Side-chain replacements in a minibinder against NADH dehydrogenase subunit E

A tyrosine marked the site on the target, NADH dehydrogenase subunit E, offering both an aromatic face and a hydrogen-bonding hydroxyl to a 75-residue minibinder. All structures and binding effects described here were computed, and none was measured.

Target sequence: MKKFALGTVMALATVLSAGHASAQTALKDVAHVRDGIIAVGMAYEISEQCDSIRARLFRGYSYLQSLRSHASGLGFSDDEIDAYINDDAEKDRLEGIARAQLVALGAVADDSESYCAVGRAQIAANTRVGWLLR

Starting binder sequence: VNPLEFFLIVYIMMKYFDDIDRIIRFVLRLRRRRFFDDDDDDSDDDDDDDSIEDIIDEVLEDYLDRARRRRIRRQ

Co-folded model of the target and the binder:
Amino acid sequence: MKKFALGTVMALATVLSAGHASAQTALKDVAHVRDGIIAVGMAYEISEQCDSIRARLFRGYSYLQSLRSHASGLGFSDDEIDAYINDDAEKDRLEGIARAQLVALGAVADDSESYCAVGRAQIAANTRVGWLLR
Amino acid sequence: VNPLEFFLIVYIMMKYFDDIDRIIRFVLRLRRRRFFDDDDDDSDDDDDDDSIEDIIDEVLEDYLDRARRRRIRRQ
């Protein structure tokens, strides 16, 4: 019979990838994606609360695309990524984190100038949040 | 601050990615045709990038505002 057994050796590479996935078992635990989404949400909130600062929507879009590509590169399927985006419990969790970070930076609810001050500081420091603002 | 709106922009951008990509590519295509029709007096790169970004941001803001209204009406 023909020597087709050599073709099965190439499947060994996929086993090594599974070992790395054990440290990040779900998309919600991928820090790069989570922290990136939080940063975009913080920037958007600043732009909504402060009339003198605008969100860089093209940068936000491009950055969100890079986060999706990062998740795909880790082996998450399009269906898994879409399920993550549509998960209301995860949205609420990330919102809570984003609001806590804005408060820690000096934002005060219903105080538009406090958000302007946060936004200006982020822009001046060239943080991810500030990079999304102008 | 309305929690529904806080992450609505992120949700819309990631869910309607193909629609947004088509809008952006259309705007970029129109901008390049304008440059080709005029003399190619090369403005500095940063000014051109900022102008294109401003146009895209304005169109995206309008699209996202409409998508946000559609989502609220479905409730």

The binder's first helix lay against that residue, Tyr61, and against a largely nonpolar stretch of the target that included Ile37, Tyr44, Leu64 and Ile85. Its second helix met target Leu57 and Phe58 and formed salt bridges with nearby arginines. Each candidate was made from, and compared with, the best design so far, called the reference.

1. The first candidate combined Phe17Met and Asp50Glu. Binder Phe17 had rested against target Tyr61 and Gln65, while Asp50, in a loop, had no lasting contact. Introduced together, the replacements improved predicted binding and became part of the reference. Met17 kept the old partners, reached target Leu64 and Arg68, and made a backbone hydrogen bond with Tyr61. Since Glu50 stayed off the interface, the flexible methionine was the likelier cause, though it was not tested alone.

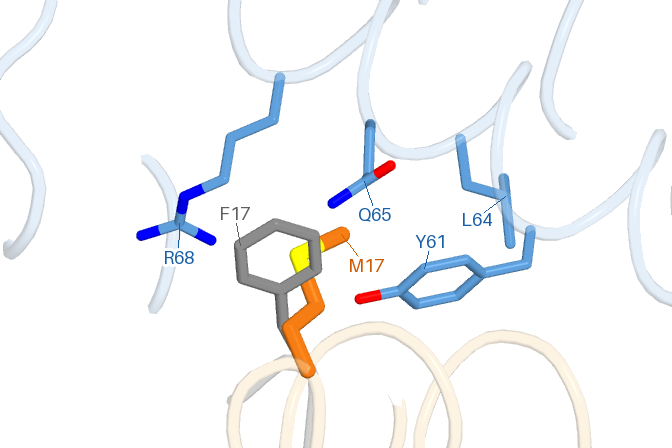
Phe17Met beside target Tyr61, Leu64, Gln65 and Arg68, with the old side chain gray, the new one orange and target residues blue. Dashes in these pictures mark polar contacts in a single prediction; the description keeps to bonds found in a majority of the models.

2. Phe6Glu was paired with Met14Leu. Binder Phe6 had touched target Gly41, Glu95 and Ala98, and Met14 had touched target Leu64 and Ile85. Predicted affinity increased, and both replacements were carried forward. Leu14 added target Ile37, suggesting that a branched side chain suited this nonpolar patch. Binder Phe7 picked up target Ala98 and binder Glu61 bridged to target Arg54, while binder Met13 lost target Leu57. Glu6 sat near the like-charged target Glu45, so the gain may have come despite it.

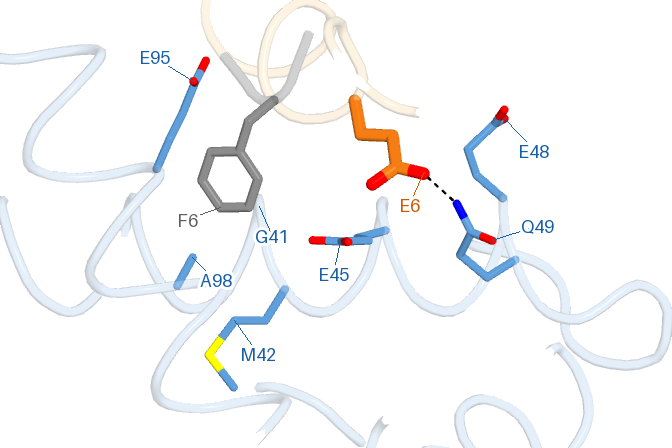
Phe6Glu among target Gly41, Met42, Glu45, Glu48, Gln49, Glu95 and Ala98.

3. Ile20Leu and Ile56Trp altered binder residues that had lain against target Tyr61 and Phe58, respectively. The computed effect on binding was strongly unfavorable, and the reference stood. The candidate could not be placed reliably on the target. Tryptophan may have been too bulky beside Phe58, but the changed branching at position 20 could also have mattered.

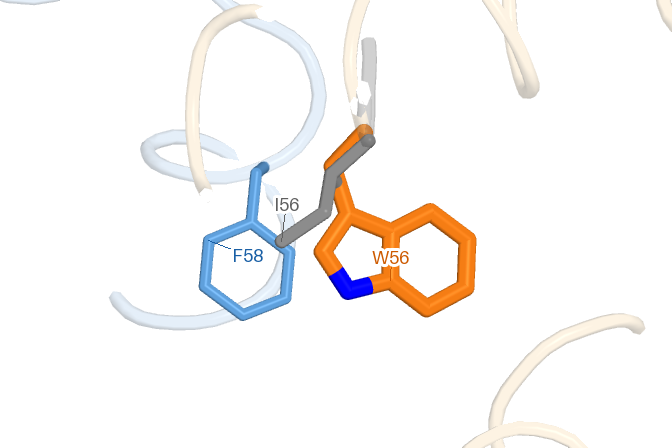
Ile56Trp next to target Phe58.

4. Glu6Leu removed the binder's acid beside target Glu45, and Ile9Met changed a residue resting on target Tyr44. The model indicated that these replacements would severely compromise binding, and neither was kept. Leu6 touched target Gly41, Glu45, Ala98 and Arg99, and Met9 still met Tyr44. These contacts did not explain the loss.

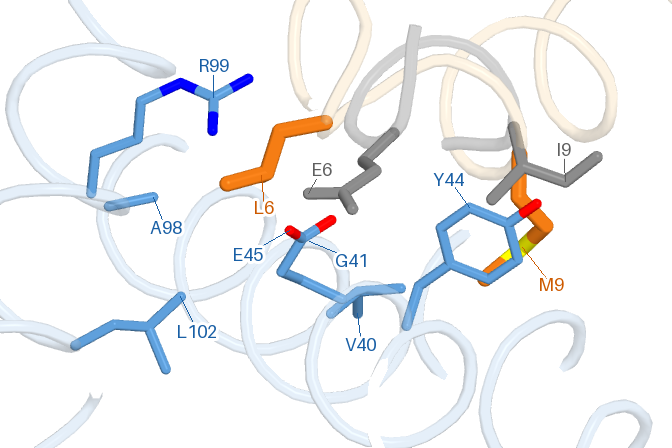
Glu6Leu and Ile9Met with target Val40, Gly41, Tyr44, Glu45, Ala98, Arg99 and Leu102.

5. Ile9Val shortened the binder residue on target Tyr44, while Tyr11Phe removed the hydroxyl from a ring lying against target Ile85 and Lys91. The result was much poorer predicted binding, and the reference was unchanged. Val9 no longer held Tyr44, Phe11 retained only Ile85, and binder Leu14 lost target Ile37. Both trimmed side chains may have helped to seat the first helix.

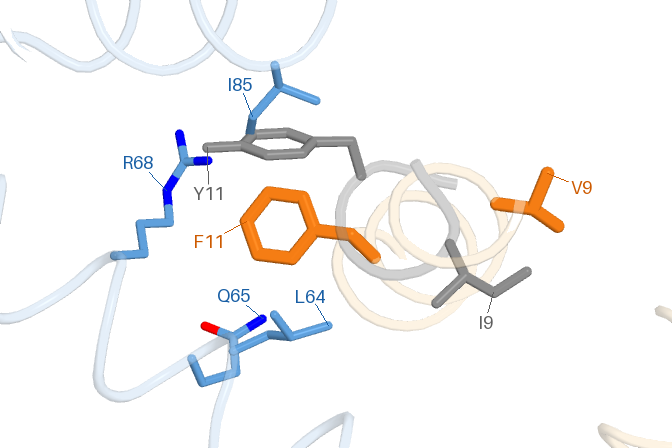
Tyr11Phe and Ile9Val, with the old binder laid onto the new pose, and target Leu64, Gln65, Arg68 and Ile85.

6. Tyr11Ser was combined with Leu64Ala. Binder Tyr11 had contacted target Ile85 and Lys91, whereas binder Leu64 had only grazed target Leu57. In this binder the pair was a major setback for predicted binding and was discarded. No dependable complex emerged. Losing the ring's broad surface was a plausible cause, although the alanine also removed nonpolar bulk from the second helix.

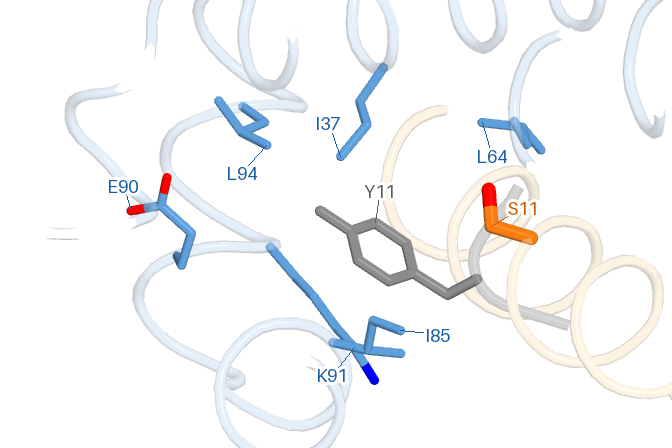
Tyr11Ser, with the variant laid onto the earlier design's pose, among target Ile37, Leu64, Ile85, Glu90, Lys91 and Leu94.

7. Ile9Tyr and Asp21Thr replaced a binder residue lying on target Tyr44 and one that lightly brushed target Tyr61 and Gln65. Computed affinity fell sharply relative to the reference, which was retained. The binder's placement became uncertain. A ring at position 9 may have crowded Tyr44, but the threonine's share could not be separated.

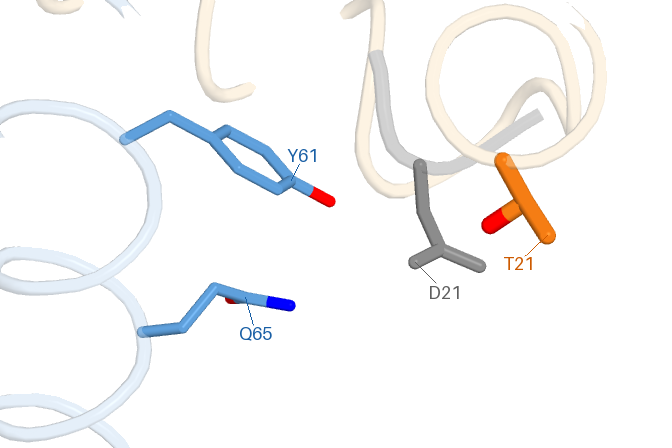
Asp21Thr near target Tyr61 and Gln65.

8. The next candidate carried Lys15Arg and Asp54Ser. Binder Lys15 had made marginal contact with target Ile85 and Asn86, and Asp54 had formed a salt bridge with target Arg134. The predicted effect was unfavorable, and the candidate was set aside. Arg15 hydrogen-bonded to Asn86, but Ser54 scarcely reached Arg134. Binder Leu14 also lost target Ile37, and Met17 its backbone bond with target Tyr61. The new hydrogen bond apparently did not offset these losses.

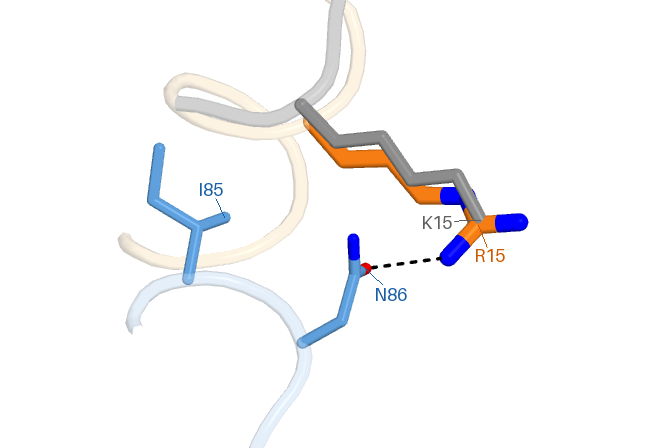
Lys15Arg beside target Ile85 and Asn86.

9. Glu6His and Ile56Tyr placed rings where the binder had met target Glu45 and Phe58, respectively. According to the model, binding would be greatly weakened, so neither was adopted. His6 still touched Glu45, without the like-charge pairing, and Tyr56 still touched Phe58, which shed binder Glu53 and gained binder Leu60. The contacts gave no clear reason, though the result echoed that of the earlier aromatic replacement at position 56.

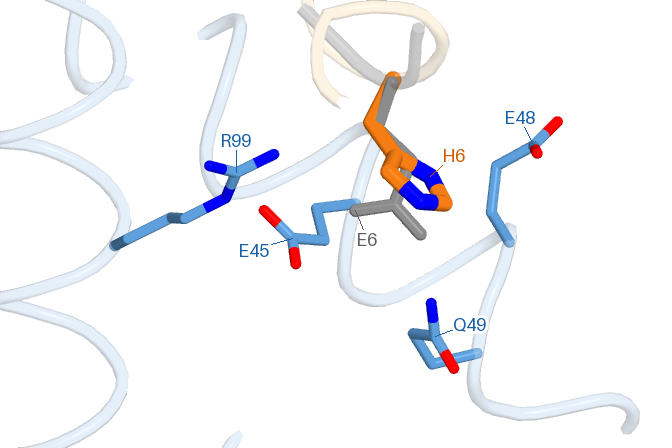
Glu6His with target Glu45, Glu48, Gln49 and Arg99.

10. Ile9Gln made the binder's contact with target Tyr44 polar, and Glu53Ala shortened a side chain that had leaned on target Phe58. On balance, predicted binding was far poorer, and the reference remained. No trustworthy arrangement was obtained. Every candidate that altered Ile9 had fared badly, suggesting that isoleucine fitted Tyr44 particularly well, although each had carried a second replacement.

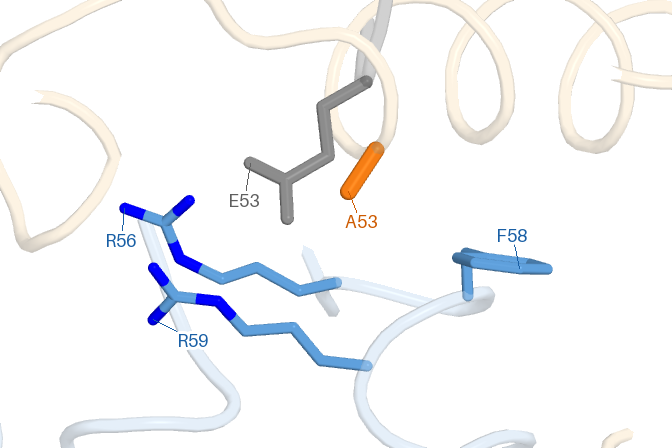
Glu53Ala near target Arg56, Phe58 and Arg59.

11. Tyr11Met was tried with Asp54Ile. Binder Tyr11 had lain against target Ile85 and Lys91, and Asp54 had paired with target Arg134. Together the replacements set predicted binding back and were not retained. Met11 preserved both partners, whereas Ile54 made only glancing contact with Arg134. As with serine at position 54, the missing salt bridge offered a likely explanation.

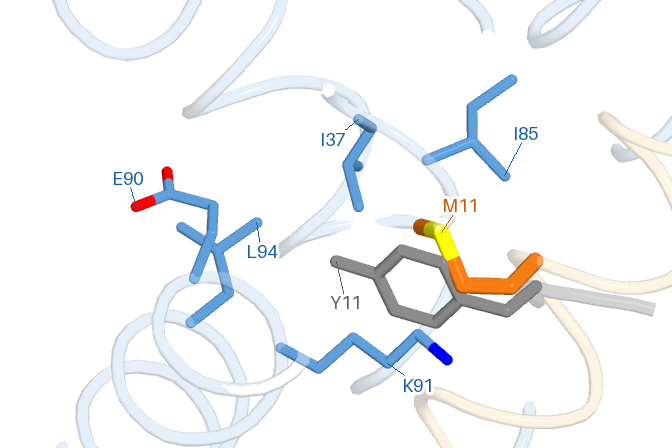
Tyr11Met among target Ile37, Ile85, Glu90, Lys91 and Leu94.

12. Glu6Ala and Arg33Ala replaced the binder's acid beside target Glu45 and an arginine with no stable target contact. Modelled affinity rose, and this candidate became the reference. Ala6 fitted against target Tyr44 and Glu45, while Ala33 remained off the interface. Binder Asn2 and Leu4 gained backbone hydrogen bonds with target Arg99 and Glu95, respectively, and Leu4 also met Glu45, although binder Arg68 lost its bond to Tyr44. Candidates with leucine or histidine at position 6 had also removed the charge yet fared badly, so small size may have helped the N-terminus settle.

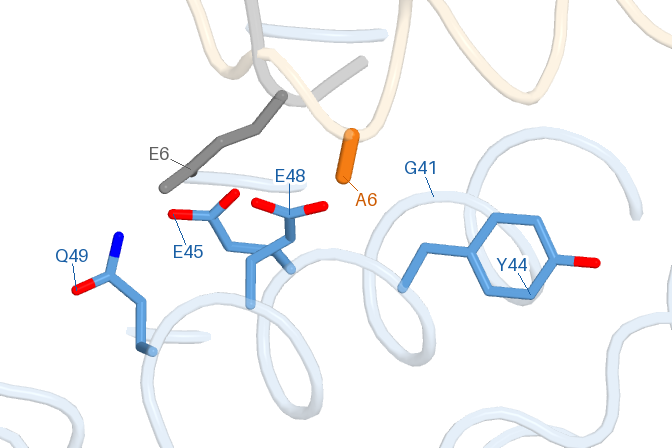
Glu6Ala with target Gly41, Tyr44, Glu45, Glu48 and Gln49.

13. Leu4Ile and Phe7Ile were made together. Binder Leu4 had touched target Glu45, Glu95 and Arg99, with a backbone bond to Glu95, and Phe7 had nestled among target Ile37, Gly41, Leu94, Glu95 and Ala98. The computed effect was highly unfavorable, and both were dropped. The model found no convincing binding position. Isoleucine probably could not fill the ring's space over Gly41, and its branching near the backbone may have disturbed the loop at position 4.

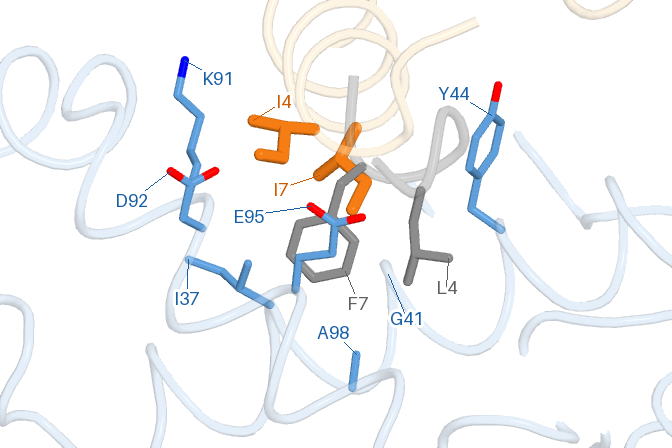
Phe7Ile and Leu4Ile with target Ile37, Gly41, Tyr44, Lys91, Asp92, Glu95 and Ala98.

14. Asp21Tyr was paired with Arg71Met. Binder Asp21 had only skimmed target Tyr61 and Gln65, and Arg71 had sat near the like-charged target Lys91. The calculation indicated that binding would be improved, and both entered the reference. Tyr21 made a backbone hydrogen bond with Tyr61, and Met71 had no persistent contact. Binder Ala6 additionally reached target Glu48, and Phe7 reached target Ile38. Relief of repulsion, the hydrogen bond or both may have been responsible.

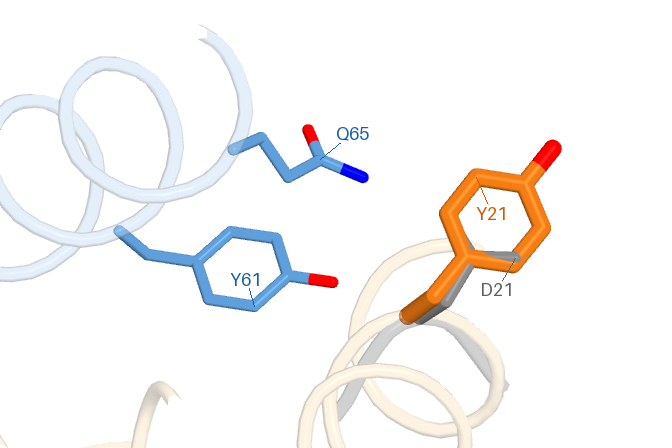
Asp21Tyr beside target Tyr61 and Gln65.

15. Phe36Ala and Arg68Lys changed a binder residue with no regular target contact and one now salt-bridged to target Glu48. The outcome was much poorer predicted binding, leaving the reference in place. Lys68 hydrogen-bonded to target Tyr44 instead. Binder Ala6 lost Glu48, Val10 lost Tyr44, and Glu53 lost its bridge to target Arg56. Lysine may have lacked the reach of arginine, while Ala36, still away from the target, could have loosened the binder's fold.

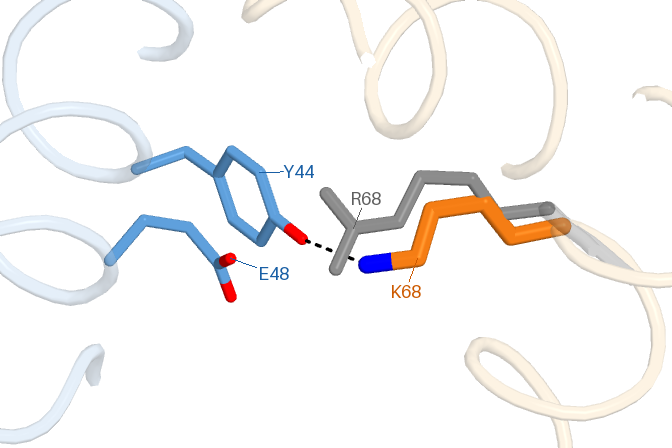
Arg68Lys with target Tyr44 and Glu48.

16. Ile20Trp and Glu61Phe enlarged binder residues that had rested on target Tyr61 and Leu57, respectively. Their introduction was a severe setback for predicted binding, and neither was kept. No reliable complex was obtained. Either ring may have crowded the interface, although the earlier result with leucine hinted that position 20 was sensitive to shape as well as size.

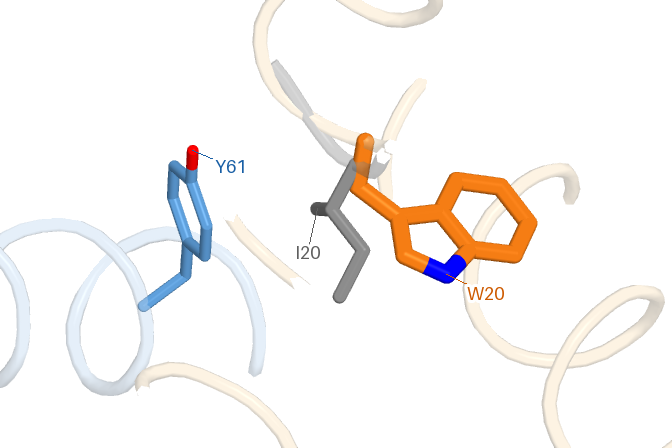
Ile20Trp beside target Tyr61, with the variant laid onto the earlier design's pose.

The best design was candidate 14, which had a confidently modelled interface and far better predicted binding than the start. It carried Phe6Ala (by way of glutamate), Met14Leu, Phe17Met, Asp21Tyr, Arg33Ala, Asp50Glu and Arg71Met.

Final binder sequence: VNPLEAFLIVYIMLKYMDDIYRIIRFVLRLRRARFFDDDDDDSDDDDDDESIEDIIDEVLEDYLDRARRRMIRRQ

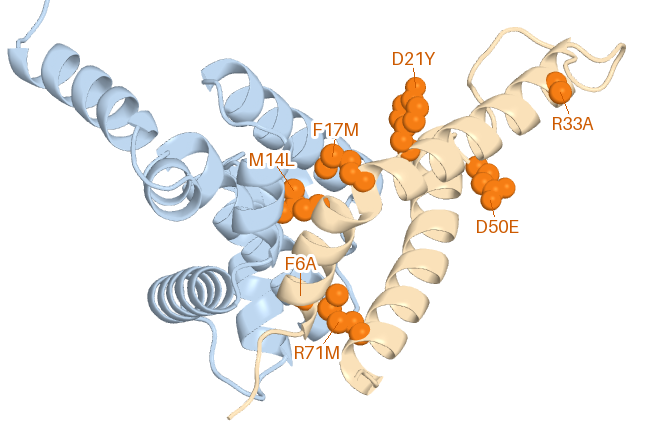
The whole final complex, with the target pale blue, the binder pale orange and side chains that differ from the start as orange spheres.

Because replacements came in pairs, the preferences at single positions remained inferences. On the binder's first helix, the predictions favored a small, uncharged residue at 6 beside target Glu45, phenylalanine at 7 over target Gly41, isoleucine at 9 on target Tyr44, and tyrosine at 11 against target Ile85 and Lys91. Leucine suited position 4 in the preceding loop and position 14 near target Ile37, while Met17, Ile20 and Tyr21 suited the surroundings of target Tyr61.

On the second helix, they favored isoleucine at 56 against target Phe58, an acid at 54 for target Arg134, arginine at 68 for target Glu48, and a neutral residue at 71. Binder Asp57, never varied, also bridged to Arg134 and bonded to the backbone of target Leu57 and Phe58. The predictions weighed against putting aromatic rings in place of the isoleucines at 9, 20 and 56, trimming Phe7 or Tyr11, and giving up the salt bridges at 54 and 68.